# Fitting a nanobody to the strands of a ribonuclease H family protein

The nanobody in this tutorial covers a patch of β-strands, plus one loop residue, on a ribonuclease H family protein from Enterococcus faecium. The patch is largely hydrophobic, with lysines adding positive charge. Every structure and change in binding described here comes from computation, and none has been checked by experiment.

The target, possibly one domain of the full protein: MIVWLCTDASFREKSHVCGIGCQVLVGGKQYQWSTYEKDVYTSQQAETLALYYGIKRVMNEFGAKDTVLVIKSDNNSLVWRINELIDDVDLPLTNLEQRIILMMRKFKMCGLAWHARENNRCADNLARQGIQKYFKDQNKKRA

The starting nanobody: DVQLVESGGGLVQPGGSLRLSCAASESIDDLDDLAWYRQGPGEQRELVAVIFDEGLRLYADSVKGRFTISRDNAKNMVYLLMSNLRPEDTAVYYCNRIDDDPWGQGTQVTVSS

Predicted complex (target, then binder):
Amino acid sequence: MIVWLCTDASFREKSHVCGIGCQVLVGGKQYQWSTYEKDVYTSQQAETLALYYGIKRVMNEFGAKDTVLVIKSDNNSLVWRINELIDDVDLPLTNLEQRIILMMRKFKMCGLAWHARENNRCADNLARQGIQKYFKDQNKKRA
Amino acid sequence: DVQLVESGGGLVQPGGSLRLSCAASESIDDLDDLAWYRQGPGEQRELVAVIFDEGLRLYADSVKGRFTISRDNAKNMVYLLMSNLRPEDTAVYYCNRIDDDPWGQGTQVTVSS
């Protein structure tokens, strides 16, 4: 089966948190996930985390063996970096990047490509919802 | 329903090249994915290459760097350019959408010295 994944992150520098948005299309159905991650210090780290969680979620929900995974991101630097690492196994990479590459290799086929920001609005909105979820959780802790 | 008809197979020596064609009975503009599969003797049909409408191309590890999938929406055609062919590339080749029915007759590729 083909699984289409769009990812985005919403980074909050002062709070050291990112919201993570994942939109998935499978067989004419749409699935949406939103979460947050703490201890995030750069926008690049945030986007890489969104990619990681999106791929992991697809793997857990749909499996990898019989899945053709197509991943879209509006972050040119992320797309270029991950594709460079796929093509050159000798390049140094972070632990998070290594986990991404290893997961991508488990799929029947997997590709990461850029698409315009206008086409990534659902994932962006989900990433913003992840931030809202973080602040709601902080308010519950004060109660 | 779109019918897909494969052609361009033949007998070729190891290291040779061949271009397969897939003609669609109607417009492929709205098809998000088009793929080539192959089935070797006594084997299951395997996905070899896929091309998406926006131009992303994916390949099986066994054919990366040797095969190129392309599509021409204006002509309703899908192609598979095969280079540096090996005996293990011997199979009947099919074009289809991923996980779709029915299958065409396919086109035989035989790589033999």
């Amino acid at each position: 089966m083909i699984v289409w994944l769009c990812t985005d992150a919403s980074f909050r520098e002062k709070s050291h948190v990112c919201g993570i948005g994942c939109q998935v299309l499978v067989g004419g159905k749409q699935y949406q996930w939103s979460t947050y991650e703490k201890d995030v210090y750069t926008s690049q780290q945030a986007e890489t985390l969104a990619l990681y969680y999106g791929i992991k979620r697809v793997m857990n929900e749909f499996g990898a063996k019989d899945t053709v995974l197509v991943i879209k991101s509006d972050n040119n630097s992320l797309v270029w970096r991950i594709n460079e690492l796929i093509d050159d196994v000798d390049l140094p990479l972070t632990n998070l990047e290594q986990r991404i590459i290893l997961m991508m290799r488990k799929f029947k086929m997997c590709g990461l490509a850029w698409h315009a920001r206008e086409n990534n609005r659902c994932a962006d909105n989900l990433a913003r919802q992840g931030i809202q979820k973080y602040f709601k959780d902080q308010n519950k802790k004060r109660a | 329903d779109v019918q897909l008809v494969e052609s361009g197979g033949g007998l070729v020596q190891p290291g040779g090249s061949l271009r397969l064609s897939c003609a669609a009975s109607e417009s492929i503009d709205d098809l998000d994915d088009l793929a080539w599969y192959r089935q070797g003797p006594g084997e299951q049909r395997e996905l070899v290459a896929v091309i998406f409408d926006e131009g992303l191309r994916l390949y099986a590890d066994s054919v990366k760097g040797r095969f190129t999938i392309s599509r021409d929406n204006a002509k309703n055609m899908v192609y598979l350019l095969m280079s540096n062919l090996r005996p293990e590339d011997t199979a009947v080749y099919y074009c289809n959408r991923i996980d779709d029915d029915p299958w065409g007759q396919g086109t035989q590729v035989t790589v033999s010295s």

Residues are numbered sequentially along each chain, not by an antibody scheme. All mutations are in the binder, and target residues are marked as such.

All three binding loops (CDRs) take part at the start. In CDR1, D33 rests on target I2. In CDR2, F52 covers target I2, W4 and V70, E54 forms a salt bridge with target K72, L56 touches target V70, and L58 meets target M109 and C110. In CDR3, I98 lies against target I2 and V68, while D99 hydrogen-bonds to the backbone of target M1. Framework residue L47 sits against target K108 and M109.

## CDR1 and CDR2 across the strands

What does I28→L + D33→H + F52→L do to the starting design? I28, in CDR1, has no lasting contact, D33 places a charge beside target I2, and F52 spans target I2, W4 and V70.

Result: A large predicted gain makes this the best design so far, and all three mutations carry forward. L28 stays off the target, H33 touches target I2, and L52 keeps only target V70. Around them, D32 reaches target W4, I98 adds target M1, and L56 moves from target V70 to G111. Removing a charge beside a hydrophobic residue may help, as may a smaller side chain at 52, but no single mutation can be credited.

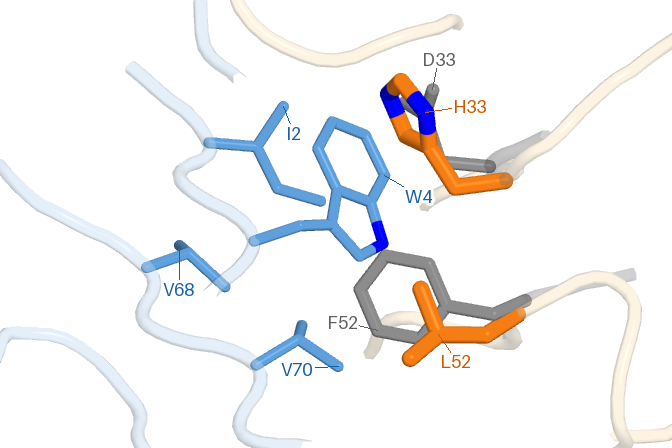
F52→L and D33→H, with old side chains in gray, new ones in orange, and target I2, W4, V68 and V70 in blue. Throughout, dashed lines are the polar contacts of just the one model drawn; the text counts only contacts that most of the models share.

How does L31→I + E54→G + L56→I compare with that design? L31 makes no regular contact, E54 pairs with target K72, and L56 lies over target G111.

Result: This design is expected to be a weaker binder and is set aside. Neither I31 nor G54 holds a contact, and I56 touches target A113 instead. The missing salt bridge is a likely cost, and glycine may also loosen CDR2.

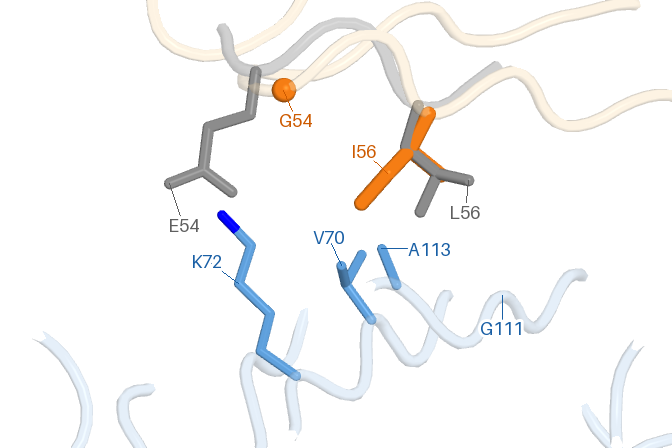
L56→I and E54→G beside target V70, K72, G111 and A113.

What follows from D32→N + L56→D + L58→W? In the best design so far, these positions touch target W4, G111 and M109, respectively.

Result: The predicted loss is large. N32 stays on target W4, D56 forms a salt bridge with target K72, and W58 spreads over target L69, V70, M109, C110 and G111. These contacts look favorable and do not explain the loss, a reminder that touching more of the target need not mean fitting it better.

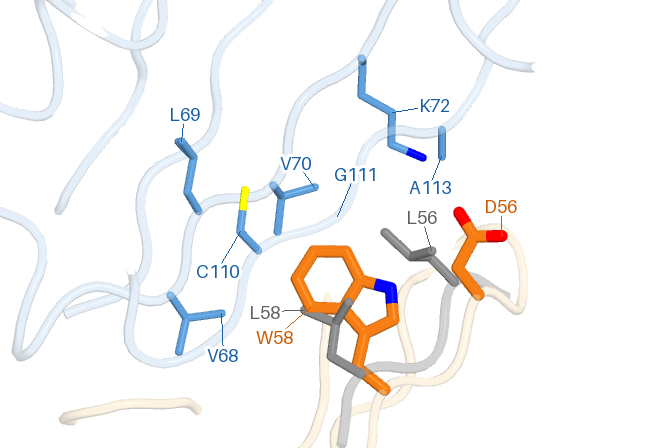
L58→W and L56→D with target L69, V70, K72, C110 and G111.

## Around the target's first strand

How does the interface take D32→L + H33→F + I98→L? D32 rests on target W4, H33 on target I2, and I98 on target M1, I2 and V68.

Result: A much weaker binder is expected. F33 covers target I2 and W4, and L52 also reaches that tryptophan, but L32 has no stable contact. L98 keeps only target I2, and D99 loses its hydrogen bond to target M1. The added hydrophobic surface apparently cannot make up for a poorly seated CDR3.

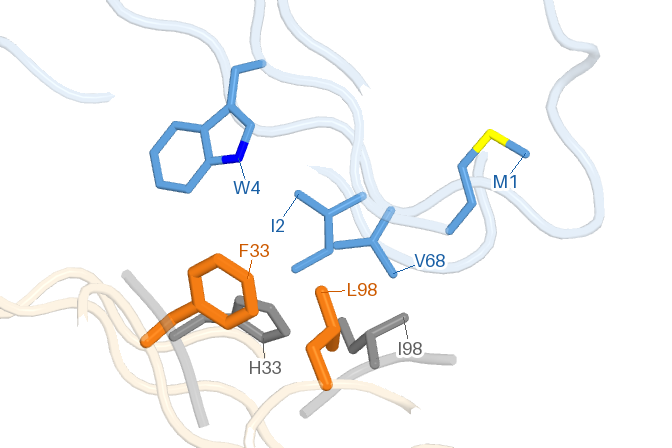
I98→L and H33→F near target M1, I2, W4 and V68.

## The center of the patch and the strand under CDR2

What about L52→F + L56→I + L58→Y, which restores the original residue at 52? The three leucines lie on target V70, G111 and M109, in that order.

Result: This brings a large predicted loss, and the nanobody cannot be placed reliably on the target. Two added rings may crowd CDR2, though there are no trustworthy contacts to confirm it.

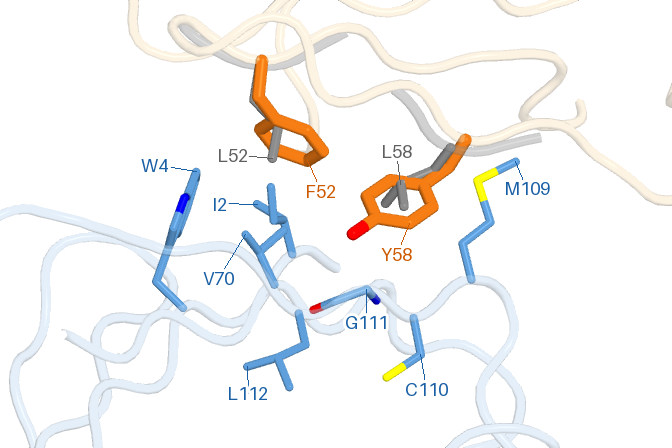
L58→Y and L52→F with target I2, W4, V70 and M109 through L112.

Where does L56→F + Y59→H lead? L56 covers target G111, while Y59 only grazes target M109.

Result: The design is expected to be a far weaker binder. F56 extends along target G111, L112 and A113, and H59 remains at the fringe. L52 gains target W4 as D32 loses it. One reading is that the ring at 56 disturbs the fit elsewhere, although histidine at 59 may share the blame.

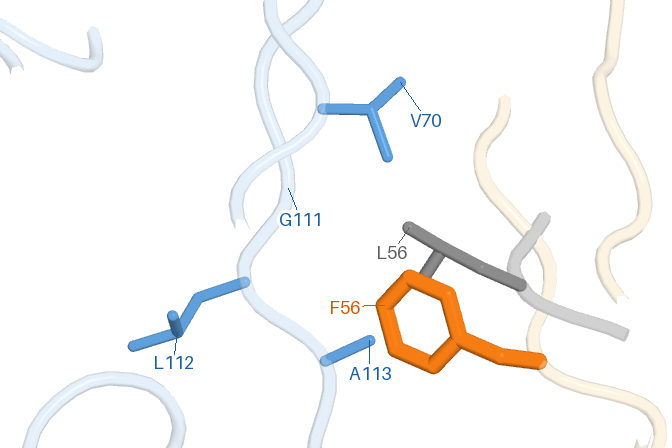
L56→F over target V70, G111, L112 and A113.

What would you expect from D32→N + H33→W + L58→S? The old residues meet target W4, I2 and M109, respectively.

Result: Predicted binding falls sharply, and no dependable arrangement of the complex emerges. Tryptophan may be too bulky beside target I2, and small, polar serine offers little to a methionine, but both ideas rest on chemistry alone.

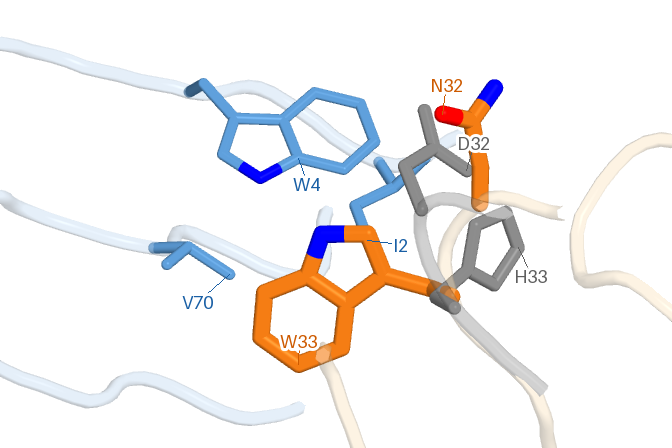
H33→W and D32→N, overlaid on the earlier design's pose, near target I2, W4 and V70.

How does L56→F + Y59→V fare? Again, L56 starts on target G111 and Y59 just brushes target M109.

Result: There is a predicted loss. F56 touches target V70, G111 and A113, V59 stays marginal, and L52 gains target W4. E54 loses its salt bridge with target K72, a plausible cost. The loss is milder than when F56 is paired with H59, so position 59 seems to matter despite its faint contact.

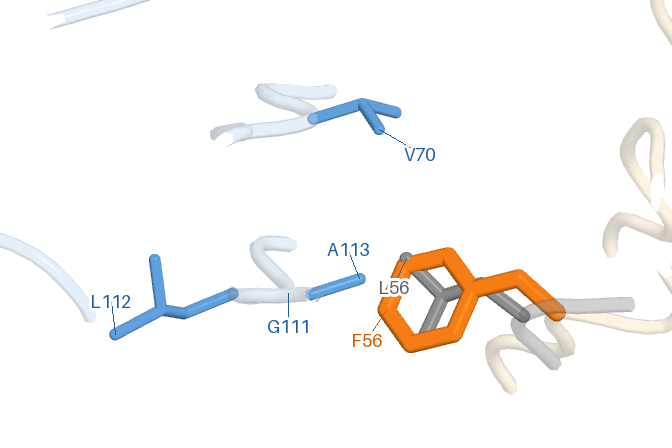
L56→F alongside target V70, G111, L112 and A113.

And L56→Y + Y59→F? This replaces the same leucine over target G111 and removes the hydroxyl from the tyrosine skimming target M109.

Result: A weaker binder is expected, so the best design so far is unchanged. Y56 lies along target G111, L112 and A113, while F59 hardly reaches target M109. Glycine leaves a strand's backbone exposed, which can suit a flat ring, yet here leucine appears to fit better.

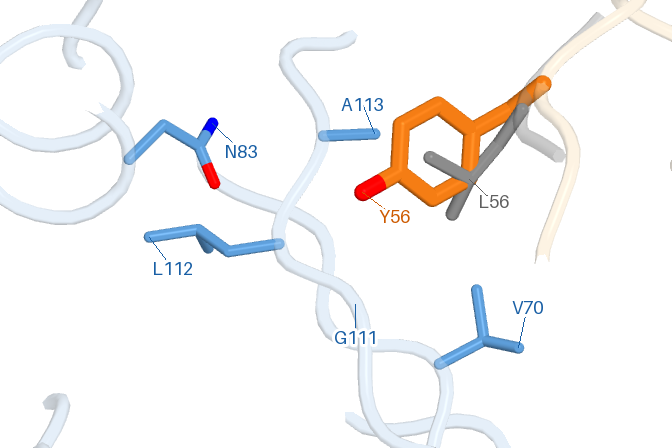
L56→Y with target V70, N83, G111, L112 and A113.

## The rim and its neighbors

What happens with D30→G + Y59→F? D30, in CDR1, has no persistent contact, and Y59 makes only a glancing one with target M109.

Result: This is expected to be a stronger binder and becomes the best design so far, with both mutations carried forward. G30 stays off the target and F59 remains peripheral, so their contacts do not explain the gain. Glycine might let CDR1 settle more comfortably. Since Y59→F also appears in the preceding loss, it does not guarantee a gain.

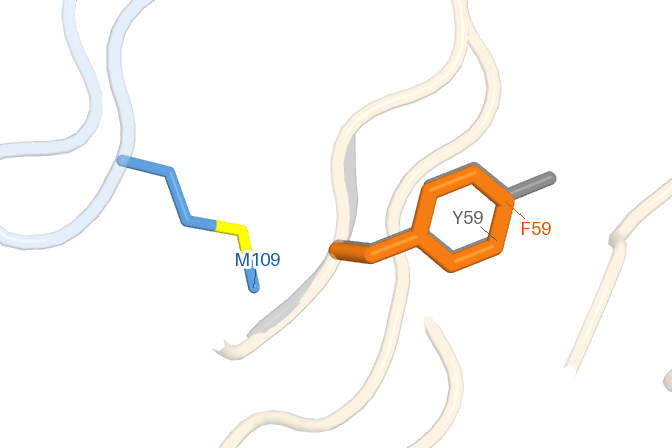
Y59→F next to target M109.

How does that design respond to D32→F + E54→Y + F59→W? D32 touches target W4, E54 pairs with target K72, and F59 skims target M109.

Result: The predicted loss is large, and the binder's position becomes uncertain. Tyrosine cannot form the salt bridge, and three larger aromatic side chains may be hard to accommodate.

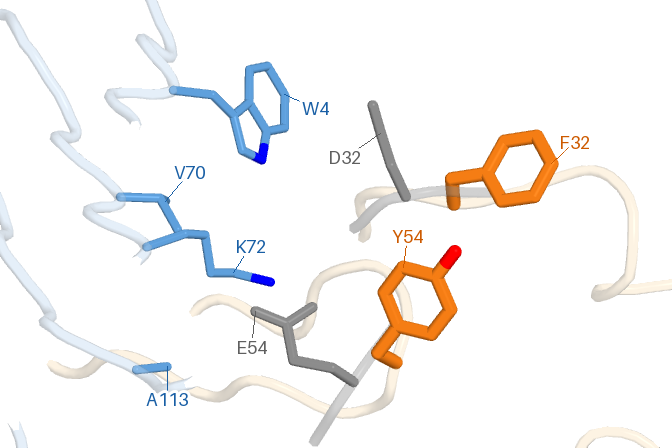
E54→Y and D32→F near target W4, V70, K72 and A113.

What does H33→V + L56→R do? In the best design so far, H33 rests on target I2, and L56 covers both target G111 and A113.

Result: A much weaker binder is expected, and the nanobody shifts on the target. V33 moves to target W4, while R56 touches target N83 and forms a salt bridge with target D87. D32 replaces E54 as the partner of target K72, L52 trades target V70 for G111, L47 gains target V68, and I98 loses target M1. The new charge pairs seem a poor exchange for the earlier fit.

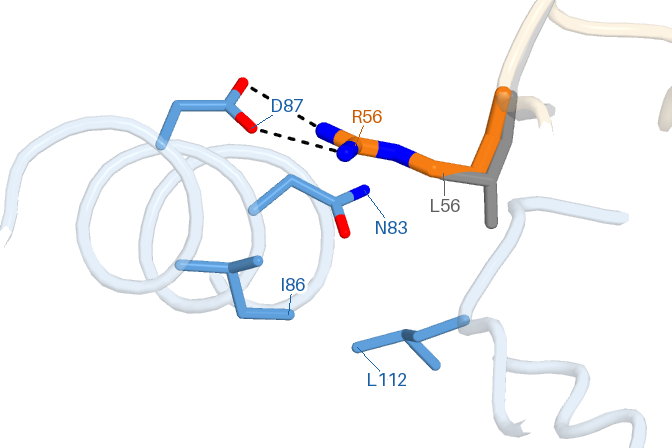
L56→R, with the previous binder overlaid on the new pose, near target N83, I86, D87 and L112.

## Contacts at the target's N-terminus and M109

What comes of F59→Y + I98→F + D99→G? F59 brushes target M109, I98 nestles among target M1, I2 and V68, and D99 hydrogen-bonds to the backbone of target M1.

Result: A large loss is predicted, with no reliable placement of the binder. Phenylalanine may not fit where the branched isoleucine does, and glycine may sacrifice the hydrogen bond while making CDR3 more flexible.

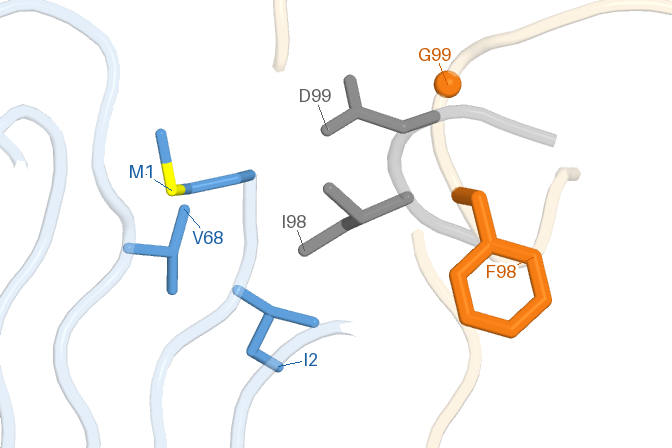
I98→F and D99→G, overlaid on the earlier design's pose, beside target M1, I2 and V68.

Which way does D32→I + L58→Y + F59→M go? D32 lies against target W4, and L58 against target M109, which F59 only grazes.

Result: The design is expected to be a far weaker binder, and its modelled complex is too uncertain to read. Position 32 may prefer aspartate despite its aromatic neighbor, or tyrosine may fit poorly at 58.

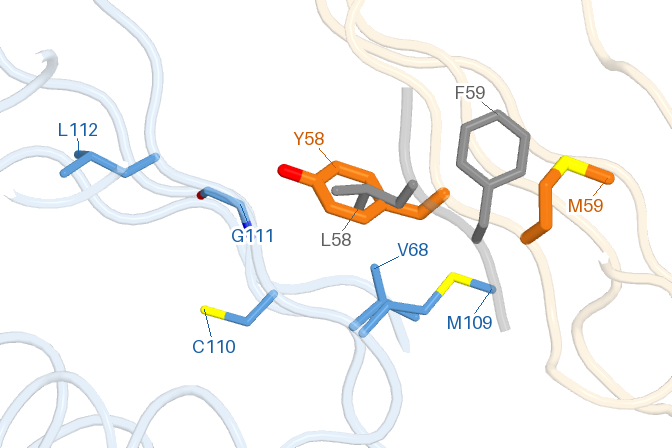
L58→Y and F59→M with target V68 and M109 through L112.

What is the effect of D32→A + L58→I? This shortens the residue on target W4 and moves the branch point of the one on target M109.

Result: Even these modest mutations bring a large predicted loss and leave the binding geometry unresolved. Leucine's exact shape may matter at 58, or aspartate's charge at 32, but the two effects cannot be separated.

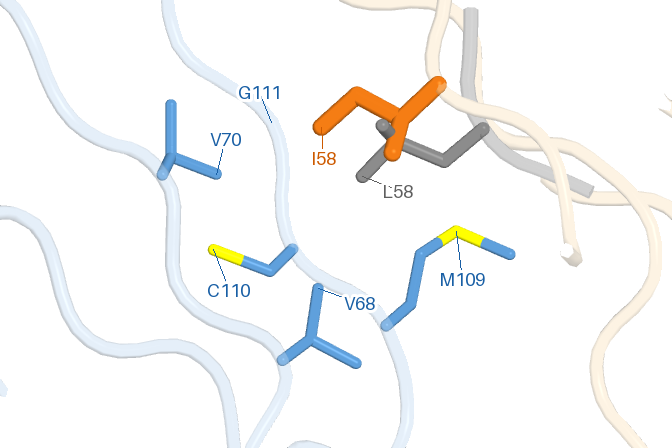
L58→I near target V68, V70, M109, C110 and G111.

## The whole interface

The best design overall carries I28→L + D30→G + D33→H + F52→L + Y59→F. It is expected to be a much stronger binder than the starting nanobody, and its interface is predicted with moderate confidence.

Its sequence: DVQLVESGGGLVQPGGSLRLSCAASESLDGLDHLAWYRQGPGEQRELVAVILDEGLRLFADSVKGRFTISRDNAKNMVYLLMSNLRPEDTAVYYCNRIDDDPWGQGTQVTVSS

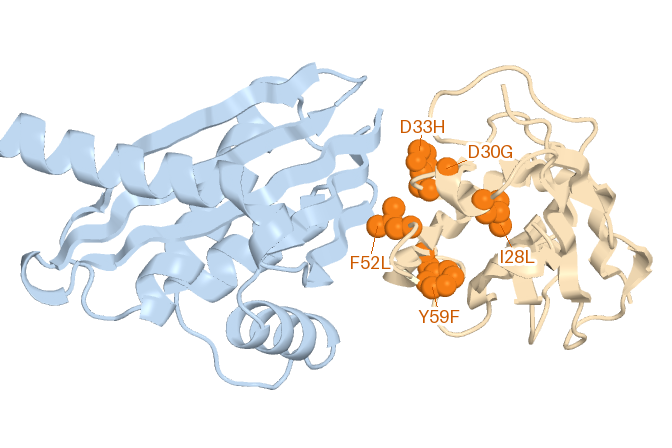
The final complex, with the target in pale blue, the binder in pale orange, and side chains that differ from the start as orange spheres.

The predictions favor medium-sized aliphatic side chains across these strands: L52 on target V70, L56 on target G111 and A113, L58 on target M109, and I98 on target M1, I2 and V68. Framework L47, never varied, adds contact with target K108 and M109.

They also favor keeping particular polar residues: D32 against target W4, H33 against target I2, E54 paired with target K72, and D99 bonded to the backbone of target M1. L28, G30 and F59 accompany predicted gains with little or no direct contact.

Because mutations always come in groups, the cautions describe patterns rather than individual effects. Every design that replaces D32, H33, L58 or I98 shows a large predicted loss, and every one that replaces E54 or L56 also falls behind. The predictions therefore favor preserving the salt bridge and the CDR3 hydrogen bond, keeping charge away from position 56, and avoiding large aromatic rings where leucine, isoleucine or histidine already fits.